The starting design was an 84-residue minibinder that laid its third and fifth helices against strands and loops of the target, a DUF2314 domain-containing protein from unclassified Caudoviricetes. All structures and binding outcomes described here were computed, and none was measured.

Target sequence: MLRQKISFINGEEMNRLHPATFEIPSENFRRNVPDGAYVKVGLKKEGEMSERFWAKVTKSRVVDGNIRYEAEVSNDLVFYNYKFGDKIGFGPENVLGYTEN

Starting binder: SYVEIDVEKIKAMSEKELAAYLEEIEGNFSKEAVLNIVKTIMQLFANAGLKFSKKQIQAMRNFLKKFGTQKAENMIDSLEDELQ

A model of the two together, with the target as the first chain:
Amino acid sequence: MLRQKISFINGEEMNRLHPATFEIPSENFRRNVPDGAYVKVGLKKEGEMSERFWAKVTKSRVVDGNIRYEAEVSNDLVFYNYKFGDKIGFGPENVLGYTEN
Amino acid sequence: SYVEIDVEKIKAMSEKELAAYLEEIEGNFSKEAVLNIVKTIMQLFANAGLKFSKKQIQAMRNFLKKFGTQKAENMIDSLEDELQ
């Protein structure tokens, strides 16, 4: 039996596949998210609903030439077992939105 | 209180029928229970590999907007992702 895998939605890929309807922030914004900023990311697991949610970026690093963000979940999720304050990691390709708040 | 959920019956509903169904549920349950019922409907569809039609998603989004909570907003976003 294959294990189902939870993954972050790749917004760059989705924008490429659906350019008229799947909008993401510019590459410049996604690569330059400052510490303390809120970004929207999304999770997907086969056979479940996707879920987009806010996360507060706490730091960024370059790992093997790629930008990686560490962030904290900003609300308890509905379809996934993540709670306010849980730590997550993702890249610019996963940033689906942002706010100055 | 509880509600029996029949995914095949819901799958067959028009936009108007689904809106009326959800409003009837809203009239009989607390706001938290209503959101949990809608969550369950969404989970059952996903588990069965079924998708809501575009018009059904519109009805559900219009219904969920009334709650004004982060939970409802996350559920709306999930429904809109189904349109991609």

On the binder's helix 3, Lys39, Met42, Gln43 and Ala46 together covered the target's loop residues Glu48, Met49, Val78 and Phe79. Helix 5 added Met75 to this largely nonpolar patch, while its Asn74, Asp77, Ser78 and Asp81 made polar contacts with target Lys40, Ser50, Glu51 and Arg52. Each round made one replacement in the incumbent, the best design so far.

## Round 1: Ala46Ile

For binding to the target, Ala46Ile was predicted to be neutral. On helix 3, isoleucine kept alanine's contacts with target Glu48 and Met49 and also reached Gly47. Binder Glu73 gained a salt bridge to target Lys40, but packing elsewhere against target Met49 and Ser50 was lost. These changes may have cancelled out, and the starting design remained the incumbent.

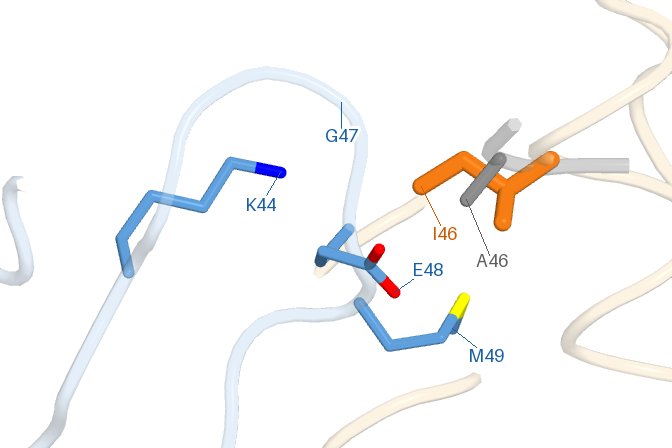
Ala46Ile, with the old side chain in gray, the new one in orange, and target Lys44, Gly47, Glu48 and Met49 in blue. These views use one predicted model apiece and draw its polar contacts as dashes; the discussion ignores those that don't recur across predictions.

## Round 2: Asp77Glu

Asp77Glu pushed predicted binding upward and was carried forward. This helix 5 position kept its salt bridge to target Lys40, although it stopped resting against target Arg52. The longer acid may have met the lysine at a more comfortable distance, but no new contact accounted for the gain.

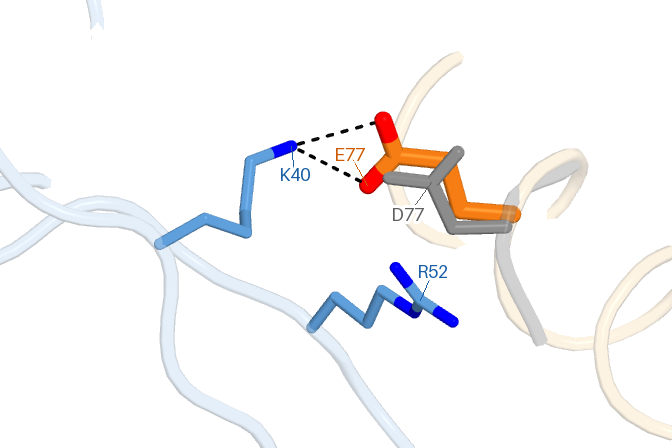
Asp77Glu beside target Lys40 and Arg52.

## Round 3: Met75Leu

Computationally, the binder carrying Met75Leu bound far less favorably than the incumbent. From helix 5, methionine had spanned target Val78 and Phe79, whereas leucine reached only Phe79. Binder Asn47 also lost its backbone hydrogen bond to target Gly47. Leucine is similarly nonpolar, so its shorter, branched shape was the likely problem.

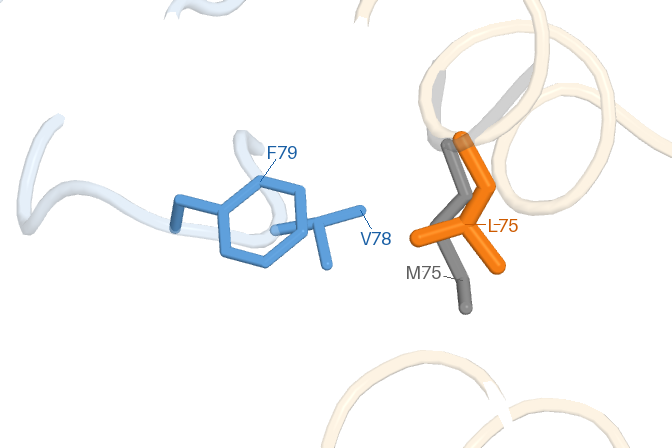
Met75Leu with target Val78 and Phe79.

## Round 4: Met42Arg

The Met42Arg variant's predicted affinity sank far below the incumbent's. Methionine on helix 3 had lain against target Met49 and Phe79, and the arginine variant could not be placed reliably on the target. Burying a charge between two nonpolar side chains was probably too costly.

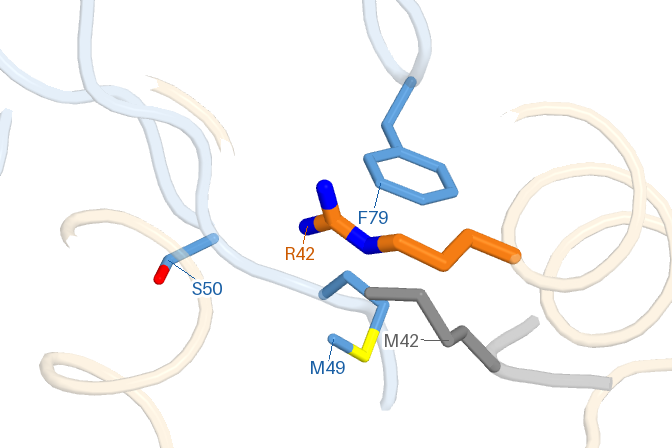
Met42Arg near target Met49, Ser50 and Phe79.

## Round 5: Met42Ile

Following Met42Ile, the binder was expected to hold the target less tightly. Isoleucine still touched target Met49 and Phe79, but further along helix 3, Ala46 and Asn47 lost their contacts with target Glu48 and Gly47. Branching close to the backbone may have shifted the helix, suggesting that shape mattered here as well as hydrophobicity.

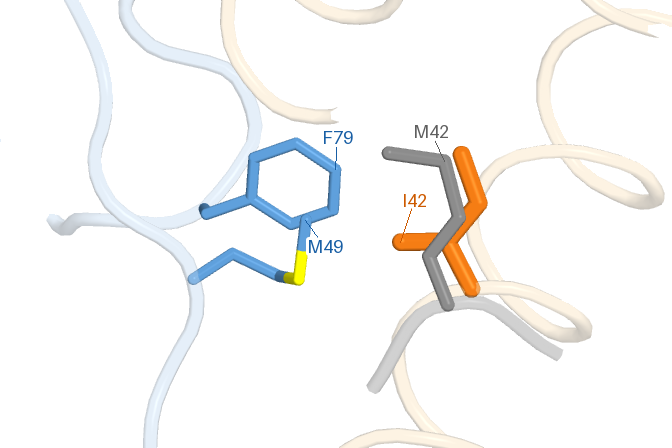
Met42Ile with target Met49 and Phe79.

## Round 6: Ser78Phe

The computed outcome of Ser78Phe was a large loss of binding. The small serine on helix 5 had nestled against target Met49 and hydrogen-bonded to the backbone of target Ser50. With phenylalanine, no dependable binding arrangement emerged. The ring could not supply that bond and probably lacked room.

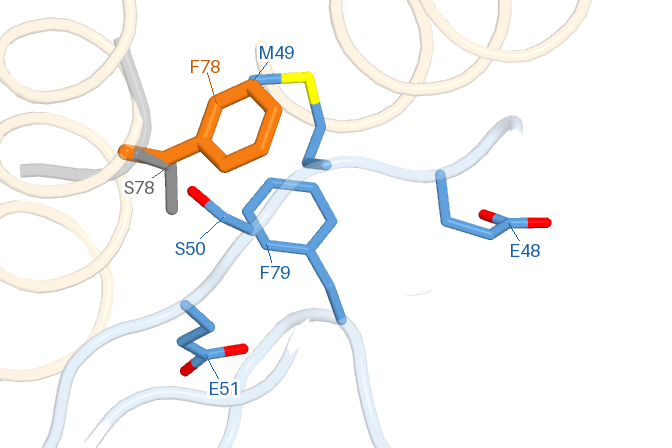
Ser78Phe laid onto the earlier design's pose, with target Met49, Ser50, Glu51 and Phe79.

## Round 7: Asn47Arg

For modelled binding, Asn47Arg was beneficial, and it joined Asp77Glu in the incumbent. Asparagine on helix 3 had met target Gly47 through a hydrogen bond between backbones. Arginine instead lay along target Glu48 and formed a salt bridge with it. The gain plausibly came from putting an underused side chain to work against an opposite charge.

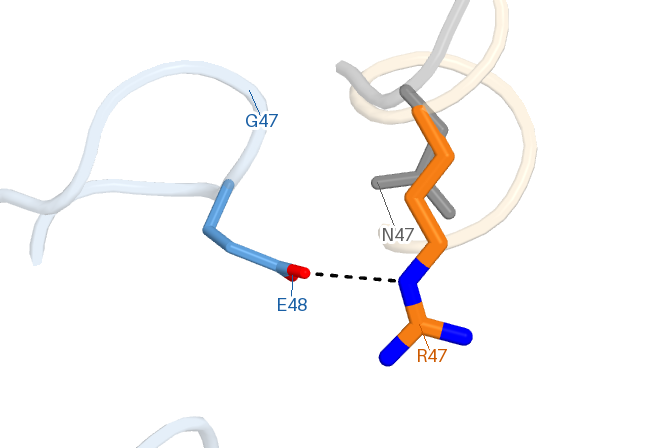
Asn47Arg beside target Gly47 and Glu48.

## Round 8: Asn74Gln

Asn74Gln drove predicted binding downward. On helix 5, glutamine kept the hydrogen bond to target Glu51 and added bonds to target Asn75 and the Asp76 backbone, but gave up asparagine's packing against Glu51. Interface hydrogen bonds must displace bonds to water, so the new ones may not have repaid the loss of a close fit.

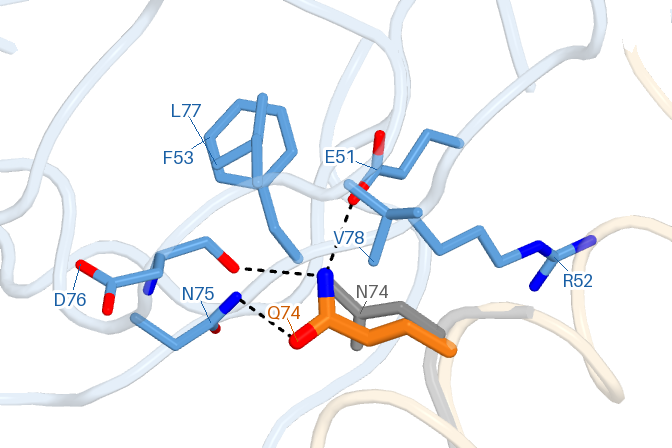
Asn74Gln among target residues including Glu51, Asn75 and Asp76.

## Round 9: Glu73Lys

Computationally, the binder carrying Glu73Lys bound comparably to the incumbent, which was retained. Neither side chain at this helix 5 position touched the target consistently, which probably explained why reversing the charge mattered so little. Binder Arg47 lost its packing against target Glu48 at no evident cost.

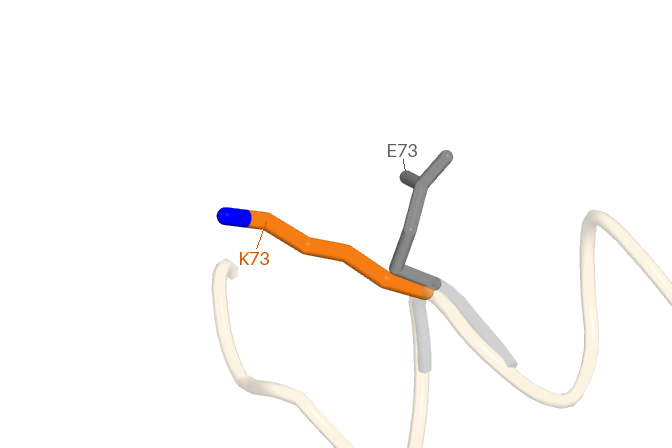
Glu73Lys, with no target residue close enough to be drawn.

## Round 10: Glu77Met

The Glu77Met variant's modelled affinity fell below the incumbent's. Methionine leaned on target Lys40 and Arg52 but could not reproduce glutamate's salt bridge to Lys40. Beside these basic strand residues, nonpolar contact seemed a poor substitute for a negative charge.

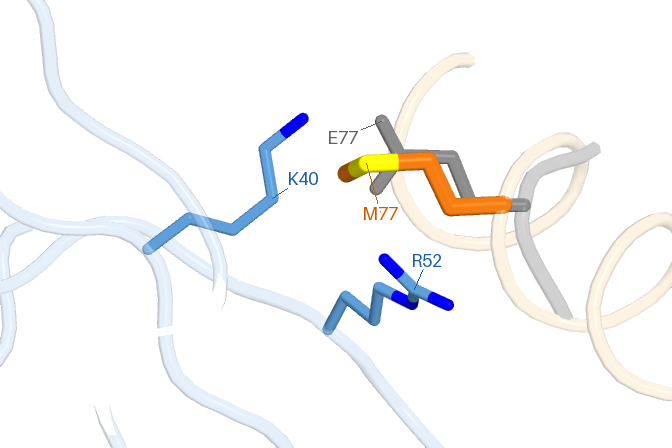
Glu77Met with target Lys40 and Arg52.

## Round 11: Lys71Leu

Following Lys71Leu, the binder was expected to bind about as tightly as the incumbent, and the replacement was not kept. On helix 5, leucine preserved lysine's contact with target Val78 and added target Asp76, whose backbone also gained a hydrogen bond from binder Asn74. Losses elsewhere, including binder Asp81's hydrogen bond to target Ser50, may have offset these additions.

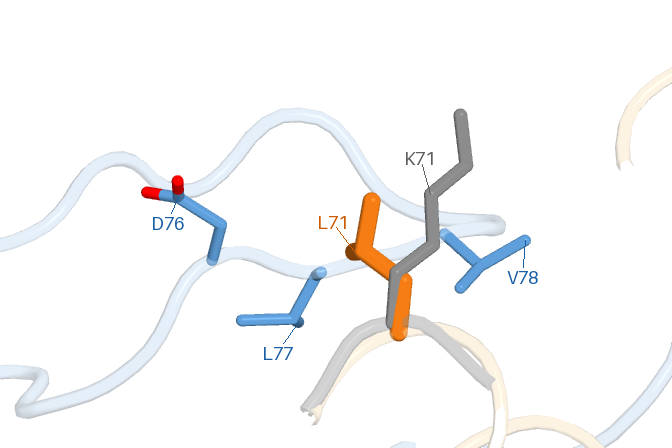
Lys71Leu near target Asp76, Leu77 and Val78.

## Round 12: Lys39Asn

The predicted outcome of Lys39Asn was a steep loss of binding. Lysine on helix 3 had done two jobs, lying against target Val78 and Phe79 while hydrogen-bonding to the Val78 backbone. The asparagine variant found no convincing position on the target, probably because its side chain was too short to do both.

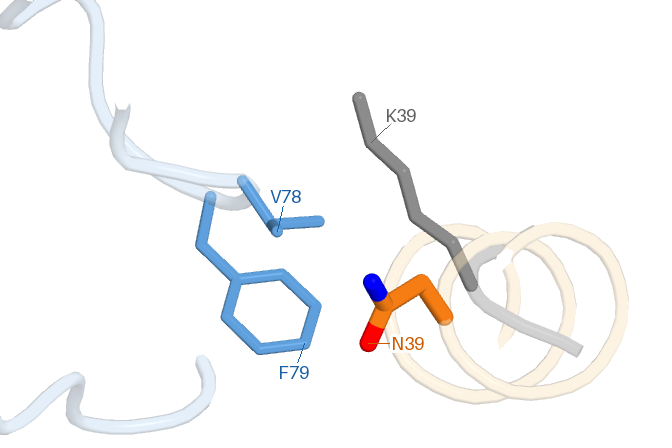
Lys39Asn with target Val78 and Phe79.

## Round 13: Glu82Leu

For binding to the target, Glu82Leu was computed to be beneficial, and it entered the incumbent. Both residues touched target Met49 from helix 5, so the contacts alone did not explain the gain. A nonpolar leucine was plausibly a better neighbor for methionine than a carboxylate, which prefers to stay hydrated.

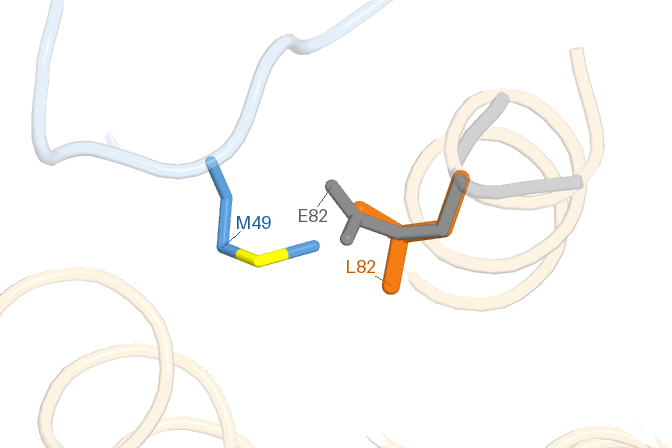
Glu82Leu beside target Met49.

## Round 14: Leu79Asn

Leu79Asn pushed modelled binding sharply downward. The binder's leucine had only grazed target Met49, yet the asparagine variant yielded no trustworthy complex. So faint a contact could hardly explain the loss. Leucine may instead have braced helix 5 within the binder's own fold, a role that polar asparagine fills poorly.

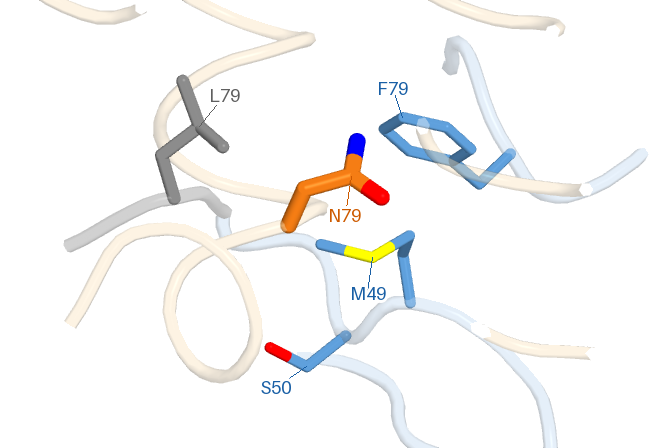
Leu79Asn laid onto the earlier design's pose, with target Met49, Ser50 and Phe79.

## Round 15: Gln70Glu

Computationally, the binder carrying Gln70Glu bound less favorably than the incumbent. Glutamine on helix 5 had rested against target Asn75, while glutamate scarcely brushed it. Because the two side chains are nearly the same size, the added charge or the missing amide was the likely cause.

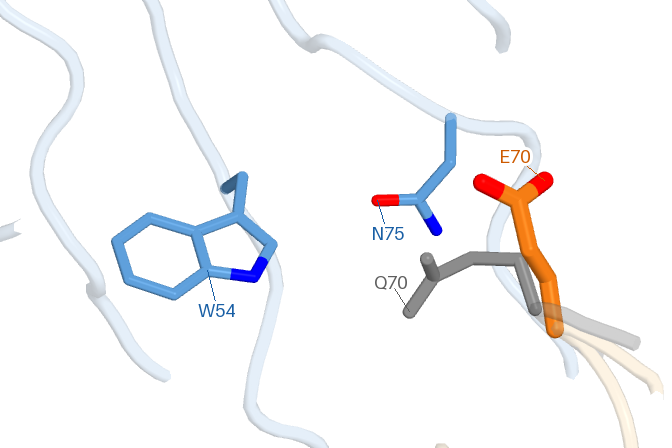
Gln70Glu near target Trp54 and Asn75.

## Round 16: Ser78Val

The Ser78Val variant's predicted affinity dropped far below the incumbent's. Serine had bonded to the backbone of target Ser50, and valine, like phenylalanine earlier, left the binder's placement uncertain. That even a modest nonpolar residue fared so badly suggested a need for the hydroxyl, very small size, or both.

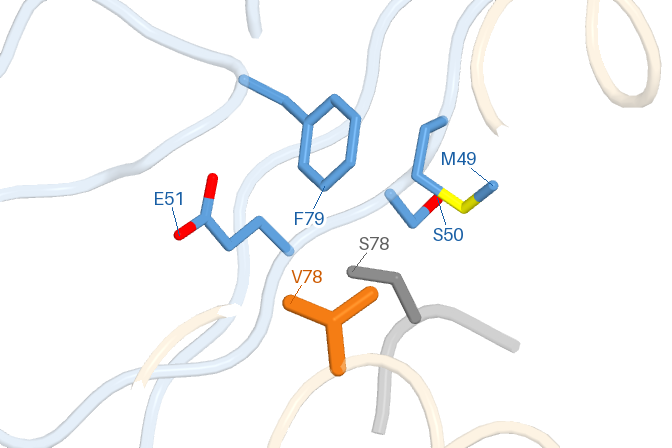
Ser78Val with target Met49, Ser50, Glu51 and Phe79.

## Round 17: Lys39Phe

Following Lys39Phe, the binder was expected to bind much less tightly. The ring still covered target Val78 and Phe79, but the hydrogen bond to the Val78 backbone vanished, and binder Gln43 parted from target Phe79. Together with Lys39Asn, this implied that the position needed both length and a hydrogen-bond donor.

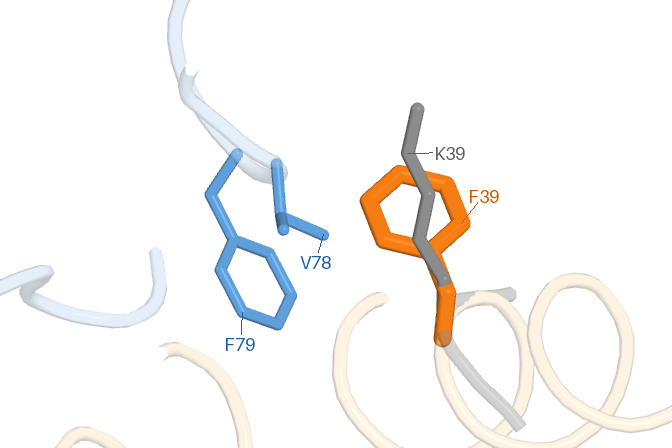
Lys39Phe beside target Val78 and Phe79.

## The resulting design and the target's preferences

The best design carried Asn47Arg + Asp77Glu + Glu82Leu. It was predicted to bind far better than the starting design, with a confidently modelled interface.

Final binder: SYVEIDVEKIKAMSEKELAAYLEEIEGNFSKEAVLNIVKTIMQLFARAGLKFSKKQIQAMRNFLKKFGTQKAENMIESLEDLLQ

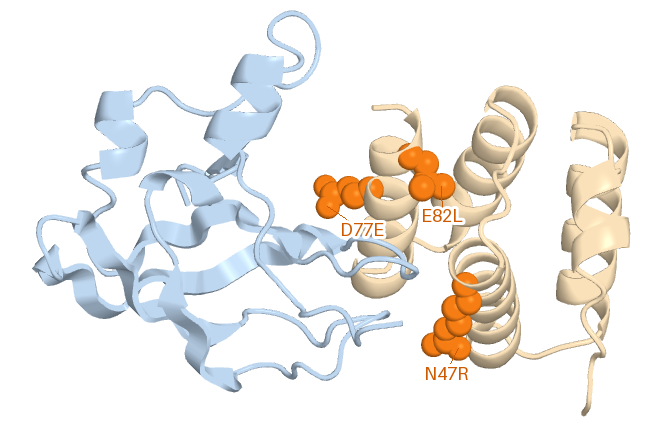
The whole final complex, with the target in pale blue, the binder in pale orange, and the side chains of Asn47Arg + Asp77Glu + Glu82Leu as orange spheres.

The predictions favored a binder that covered target Met49, Val78 and Phe79 with well-fitted nonpolar side chains: flexible methionines at binder positions 42 and 75, and leucine at 82. Around that patch they favored complementary charges, with binder Arg47 facing target Glu48 and binder Glu77 facing target Lys40. Hydrogen bonds to the target's backbone appeared to anchor both helices, through a long lysine at binder position 39 and a small serine at 78. The binder's Gln70, Asn74 and Leu79 were also preferred to the alternatives tried, whereas positions 46, 71 and 73 each tolerated a replacement without benefit.

On the binder, the predictions argued against charge at 42, branched substitutes for either methionine, larger nonpolar residues at 78, and a short or aromatic residue at 39. They also disfavored removing the acid at 77, adding one at 70, lengthening the amide at 74 and placing asparagine at 79.